Researcher: The target is acyl carrier protein from Burkholderia: MSESLQFKEPIRKRLAELLKDREIGDDDDFFDLGASSLSIVELQVKIEEDLGVTVPTAKLMLAPTLAGWTGLYRAAAVAATAVEK

The starting nanobody, numbered sequentially, is: EVQLLESGGGEVQPGGSLRLSCAASGFTLSSQWASWYRQAPGKQREWVSTISTDGETAYAESVKGRFTISRDNAKNTLYLQMSSLRAEDTAVYYCATWPVIEVGGILLPLDRYWGQGTLVTVKP

Predicted starting complex, target first:
Amino acid sequence: MSESLQFKEPIRKRLAELLKDREIGDDDDFFDLGASSLSIVELQVKIEEDLGVTVPTAKLMLAPTLAGWTGLYRAAAVAATAVEK
Amino acid sequence: EVQLLESGGGEVQPGGSLRLSCAASGFTLSSQWASWYRQAPGKQREWVSTISTDGETAYAESVKGRFTISRDNAKNTLYLQMSSLRAEDTAVYYCATWPVIEVGGILLPLDRYWGQGTLVTVKP
Repeated sequence: MSESLQFKEPIRKRLAELLKDREIGDDDDFFDLGASSLSIVELQVKIEEDLGVTVPTAKLMLAPTLAGWTGLYRAAAVAATAVEK
Repeated sequence: EVQLLESGGGEVQPGGSLRLSCAASGFTLSSQWASWYRQAPGKQREWVSTISTDGETAYAESVKGRFTISRDNAKNTLYLQMSSLRAEDTAVYYCATWPVIEVGGILLPLDRYWGQGTLVTVKP
């Protein structure tokens, strides 16, 4: 299983719950899929509970795609490990 | 009246460059987030780049290192500098603006306002 799938699939699962099982491509904009800013914040809370890492909300809103969020959460996980050292 | 007017599209050879402009009227562009999107024939619209009110930028992976978003506040205009253009960059390019509100110390973008689009064609 690739590292991308370790972060992407939890994000995809929560996004599918929010958007009621719509097809979600890696580069589909969440707002084009019908999400609101408030629903995206709710999504963020659930994803961060699932993954145990956090990303600032403003960064998530700047890159509002599955691929964008996957990259941001992966980077946050690497940074969290570095701080522990 | 709020308006967004894109310009600068046209035909270009592979490897070439273009600068797109999006002139805003009826509001102050720097008080909102602004984005470029593109839509190729027969495909879904895809996000290209966003610039925040603080000037922070984000890019889709497909355009990183080739495209640069910027804003000229004195001219109330958003730009997309495109370089190293490829055939897959052919699309109608749209600018969009994002009004934002502050909730609990967090800036949240609202619904987008859209321009009419400008066509970019990269010759095969």

Modeller: All structures and changes in binding discussed here are predictions, not measurements.

Researcher: The first round is R112N, in the binder's CDR3. What happens?

Modeller: Predicted affinity is lower. Arg112 forms salt bridges with the target's Asp29 and Asp32 and rests against its Phe31. With Asn112, the complex cannot be modelled reliably. A short, neutral side chain probably cannot replace a long, positive one beside those acids. The starting design remains the template for further substitutions.

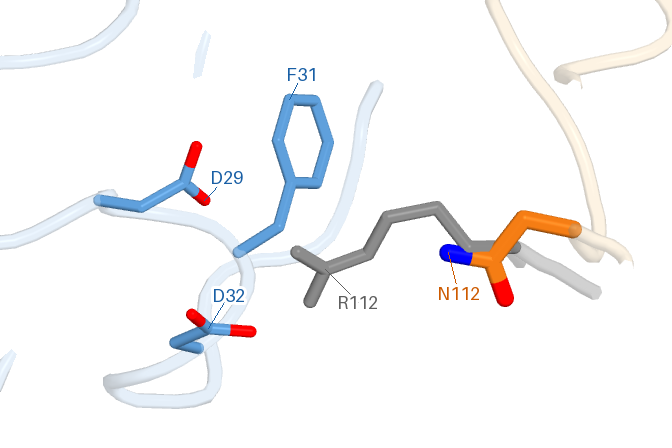
R112N, with the old side chain in gray, the new one in orange, and target Asp29, Phe31 and Asp32 in blue. The close-ups each come from a single predicted structure, whose polar contacts are dashed; the text follows the consensus of the predictions, so the two can differ.

Researcher: What about S52N, in CDR2?

Modeller: It ranks about the same. Ser52 only grazes the target's Leu62, while the longer Asn52 packs against it. The closer contact brings no clear benefit here, so the template keeps serine.

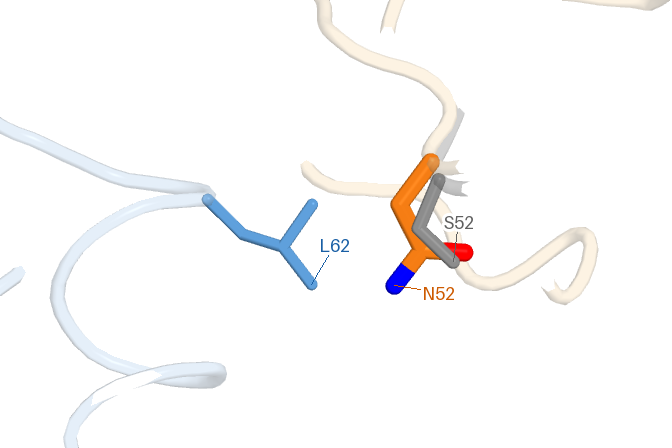
S52N beside target Leu62.

Researcher: And W98R together with P109F, both in CDR3?

Modeller: Predicted affinity is far higher, and this becomes the template. The partners are unchanged: position 98 touches target Phe31, while position 109 touches target Met61 and makes a backbone hydrogen bond to Ser37. Phenylalanine may fill the space by Met61 better, and arginine may suit the acidic surroundings of Phe31, but this round cannot separate their contributions.

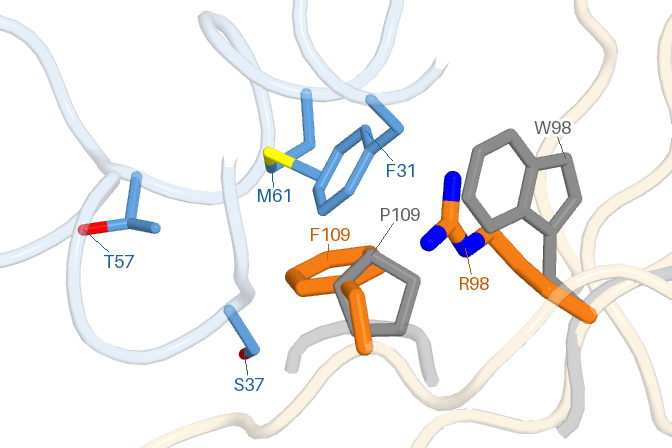
W98R and P109F with target Phe31, Ser37, Thr57 and Met61.

Researcher: How does T50A in CDR2 fare with L107F in CDR3?

Modeller: The pair ranks worse and is dropped. Ala50 still touches target Leu62 but lacks the hydroxyl through which Thr50 hydrogen-bonds to its backbone. Leu107 lies against the target's Ala58, whereas Phe107 finds no lasting partner. Either loss could be responsible.

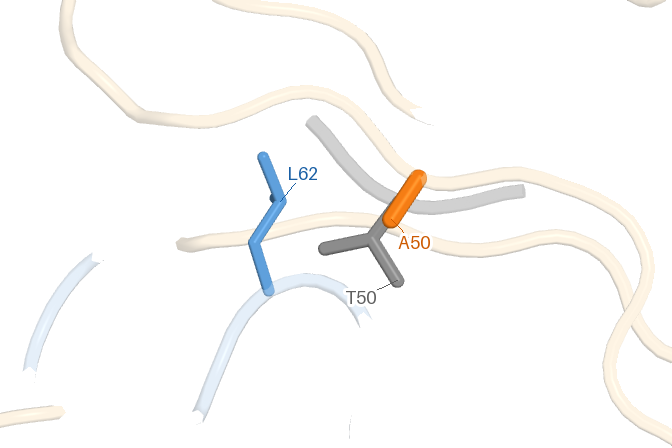
T50A beside target Leu62.

Researcher: What does V103G do in CDR3?

Modeller: It gives a far poorer predicted binder, so valine stays. Neither residue holds a contact with the target, though elsewhere the binder's Glu56 loses touch with target Leu62. Glycine might make the loop too flexible, but the local contacts do not explain the result.

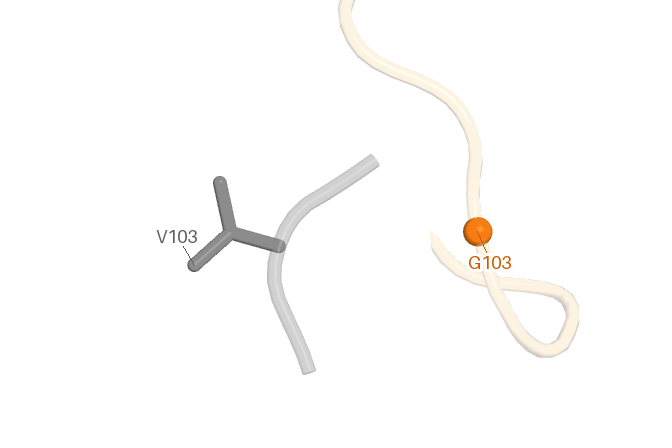
V103G, with the old binder laid onto the new pose and no target residue close enough to draw.

Researcher: Suppose position 98 changes alone, as R98F?

Modeller: Predicted affinity is much lower, and Arg98 is retained. Phenylalanine still meets target Phe31, but the binder's Trp47 loses its backbone hydrogen bond with target Asp27, and its Glu56 leaves target Leu62. Touching Phe31 is apparently not enough; arginine's charge may matter on this acidic surface.

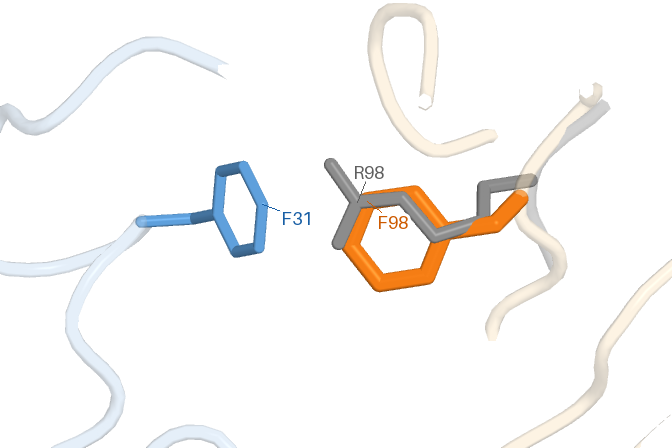
R98F beside target Phe31.

Researcher: What comes of W33I in CDR1 combined with F109L?

Modeller: That ranks far worse and is set aside. In the template, Trp33 spans the target's Ala58, Met61 and Leu62, and Phe109 also covers Met61. The variant has no dependable placement on the target. Two smaller side chains may leave this hydrophobic patch poorly covered, though neither can be blamed individually.

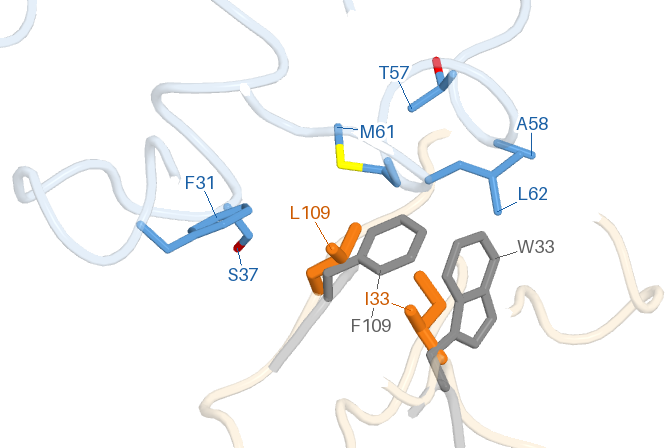
W33I and F109L with target Phe31, Ser37, Thr57, Ala58, Met61 and Leu62.

Researcher: And F109I by itself?

Modeller: It is a much poorer predicted binder, so Phe109 stays. Isoleucine keeps contact with target Met61 and also reaches Phe31, but the backbone hydrogen bond to Ser37 disappears. Hydrophobicity alone seems insufficient, and a branched side chain may seat the loop differently from a flat ring.

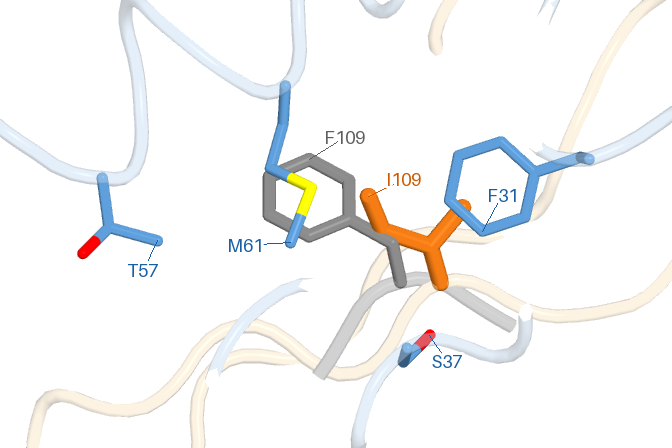
F109I with target Phe31, Ser37, Thr57 and Met61.

Researcher: Back in CDR2, how does S52Y compare?

Modeller: It ranks far worse, leaving the template unchanged. Ser52 just brushes target Leu62, and with tyrosine no convincing bound arrangement emerges. The ring is plausibly too large for the space.

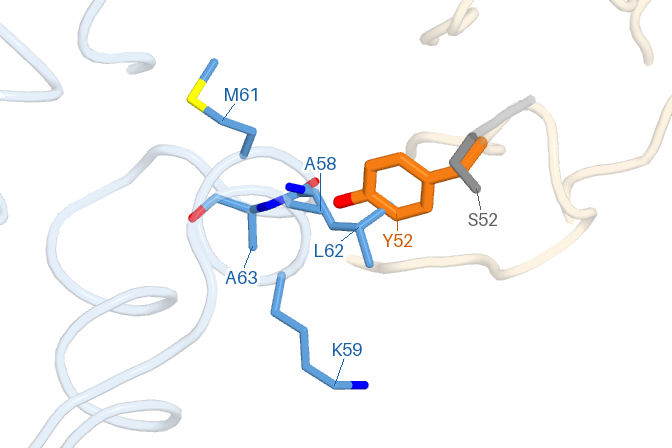
S52Y laid onto the earlier design's pose, with target Ala58, Lys59, Met61, Leu62 and Ala63.

Researcher: The next round pairs R98H with F109P. What is the result?

Modeller: Predicted affinity is far lower, and neither is kept. His98 loses the contact Arg98 has with target Phe31. Pro109 touches Phe31 while preserving the Met61 contact and the bond to Ser37. Elsewhere, binder Ile106 gains target Thr57 and binder Glu56 loses target Leu62. Giving up arginine's charge, the phenyl ring or both could account for the drop.

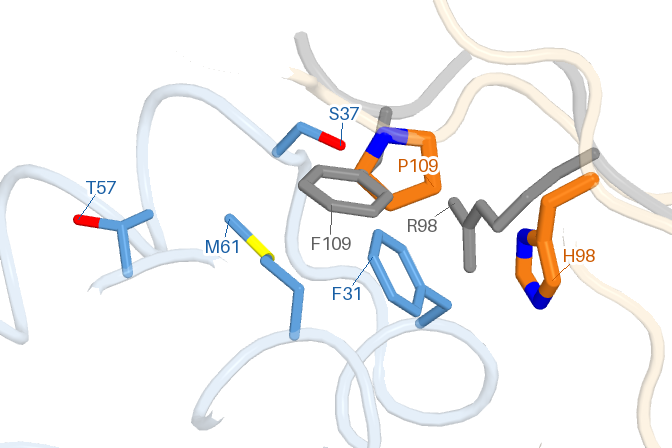
R98H and F109P with target Phe31, Ser37, Thr57 and Met61.

Researcher: What about R98L with R112M?

Modeller: The variant ranks far worse, so both arginines stay. Arg98 normally lies against target Phe31, and Arg112 pairs with target Asp29 and Asp32; without them, the binder's position is uncertain. Removing two positive charges near an acidic patch is a likely cause, with the share of each unknown.

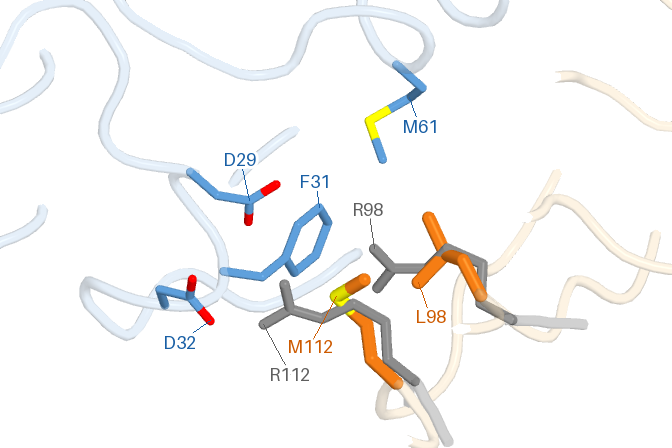
R98L and R112M laid onto the earlier design's pose, with target Asp29, Phe31, Asp32 and Met61.

Researcher: How does S52N do on the template carrying Arg98 and Phe109?

Modeller: Predicted affinity is higher, and Asn52 joins the template. Serine's glancing touch on target Leu62 again becomes proper packing. The binder's Trp47 also gains target Pro64, while its Glu56 loses Leu62. Since the same substitution makes little difference in the starting design, its value appears to depend on the rest of the interface.

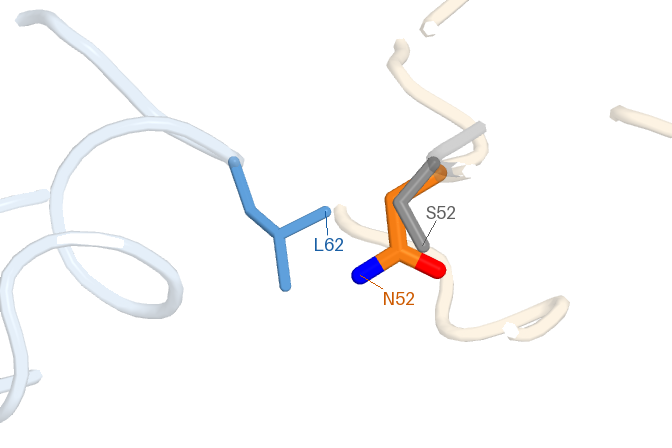
S52N next to target Leu62.

Researcher: And E102D, in CDR3?

Modeller: The ranking is essentially unchanged, and the template keeps Glu102. Neither acid engages the target consistently, which may be why shortening the side chain matters little. Binder Trp47 loses its contact with target Pro64 at no evident cost.

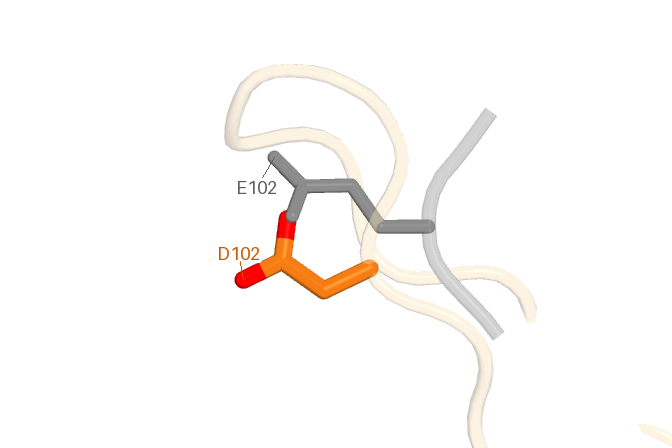
E102D, with no target residue near enough to draw.

Researcher: What happens with V100I and F109Y together?

Modeller: They make a far poorer predicted binder and are not carried forward. Position 100 has no stable target contact with either side chain, and Tyr109 keeps phenylalanine's contacts with target Ser37 and Met61. In the framework, Glu46 loses its packing against target Asp27, as does Trp47 against target Pro64. The added bulk may shift the binder, but either substitution could contribute.

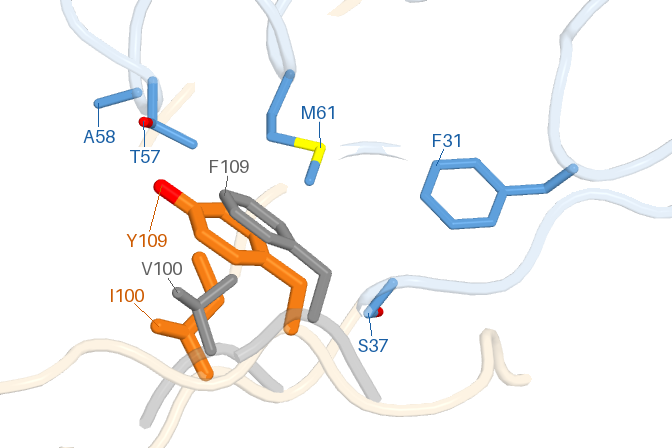
V100I and F109Y with target Phe31, Ser37, Thr57, Ala58 and Met61.

Researcher: How about T50N?

Modeller: It ranks worse, so Thr50 stays. Like threonine, asparagine touches target Leu62 and hydrogen-bonds to its backbone. Contacts even appear elsewhere: the binder's Ala58 meets target Ala63, and its Ala60 and Glu61 reach target Asp27. These contacts do not explain the decline, and they show that adding contacts need not raise predicted affinity.

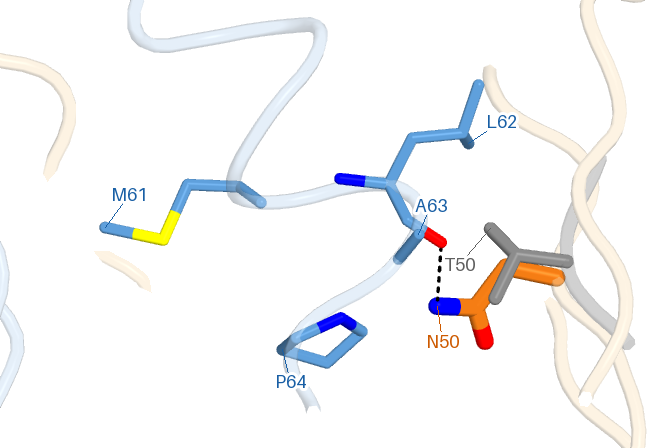
T50N with target Met61, Leu62, Ala63 and Pro64.

Researcher: And T50H alongside N52L?

Modeller: Predicted affinity is much lower, and the template stands. Thr50 and Asn52 both sit against target Leu62, with Thr50 also bonding to its backbone, whereas the variant yields no trustworthy complex. Crowding around Leu62 is a reasonable guess, though the two effects cannot be told apart.

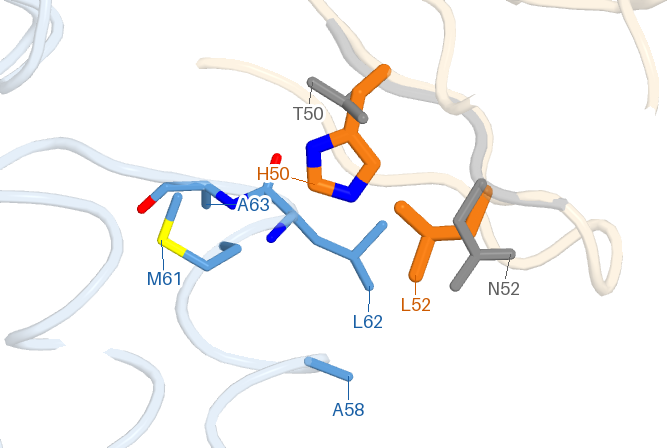
T50H and N52L laid onto the earlier design's pose, with target Ala58, Met61, Leu62 and Ala63.

Researcher: What does V103G do now that Asn52 is present?

Modeller: It ranks worse, so Val103 is kept. As before, neither residue has a persistent partner on the target. A penalty on two templates suggests an indirect role for valine, perhaps in holding the shape of CDR3.

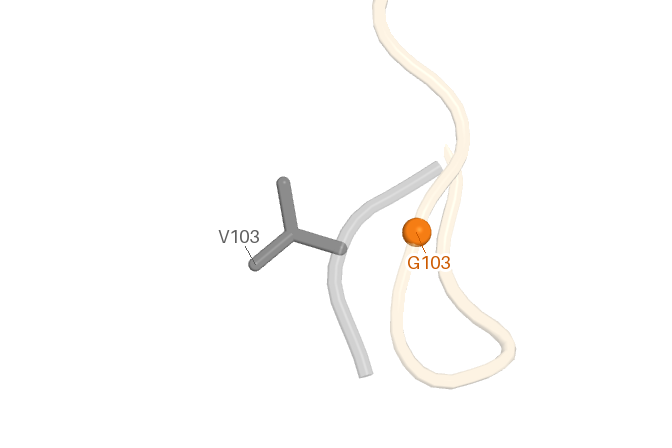
V103G, with no target residue within drawing distance.

Researcher: And F109Y on its own?

Modeller: This is a poorer predicted binder, and phenylalanine remains. The contacts with target Ser37 and Met61 survive, but binder Trp47 parts from target Pro64. The extra hydroxyl may fit this hydrophobic site badly. The decline is smaller than with V100I included, hinting that V100I carries a cost in that pair.

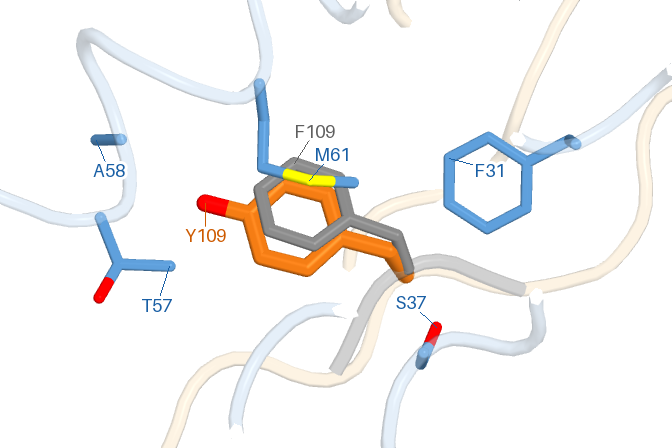
F109Y with target Phe31, Ser37, Thr57, Ala58 and Met61.

Researcher: What about P99E, in CDR3?

Modeller: Predicted affinity is higher, and Glu99 enters the template. Neither proline nor glutamate stays in contact with the target, so the contacts offer no explanation. Replacing a rigid proline might let the loop settle more comfortably around neighbouring Arg98.

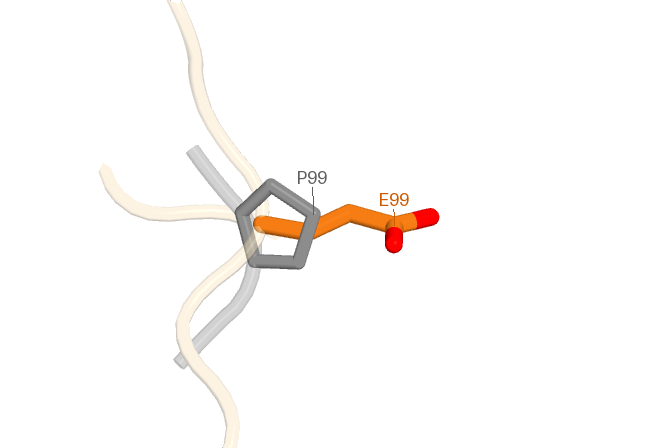
P99E, with no target residue close enough to show.

Researcher: Which design is best overall?

Modeller: The one carrying S52N, W98R, P99E and P109F. It ranks far better than the start, and its interface is predicted with confidence: EVQLLESGGGEVQPGGSLRLSCAASGFTLSSQWASWYRQAPGKQREWVSTINTDGETAYAESVKGRFTISRDNAKNTLYLQMSSLRAEDTAVYYCATREVIEVGGILLFLDRYWGQGTLVTVKP

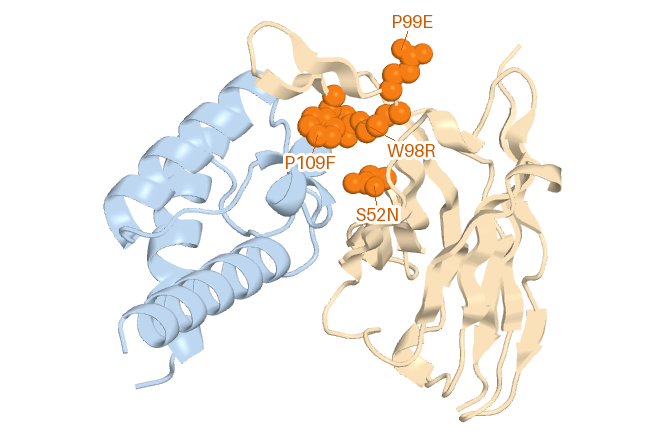
The whole final complex, with the target pale blue, the binder pale orange and the side chains that differ from the start as orange spheres.

Researcher: What does this target want from a binder, then?

Modeller: The predictions favor positive charge around the target's Asp29, Phe31 and Asp32. On the binder, Arg112 bridges both acids and Arg98 lies against Phe31. The unvaried framework adds Arg45 at Asp32, Tyr37 at Asp29, and Trp47 along target Ala63, Pro64 and Thr65.

They also favor a close fit over the target's hydrophobic Ala58, Met61 and Leu62. Binder position 109 does best with phenylalanine, ahead of isoleucine or tyrosine, with its backbone bond to target Ser37 intact. Binder Trp33 and Leu107 cover the same patch, though each is changed only as part of a pair. Around Leu62, the preference is for compact polar side chains, Thr50 and Asn52.

The predictions disfavor removing either CDR3 arginine, putting bulky residues at 50 and 52, and placing glycine at 103. Loop residues without target contacts still count, with glutamate preferred over proline at 99.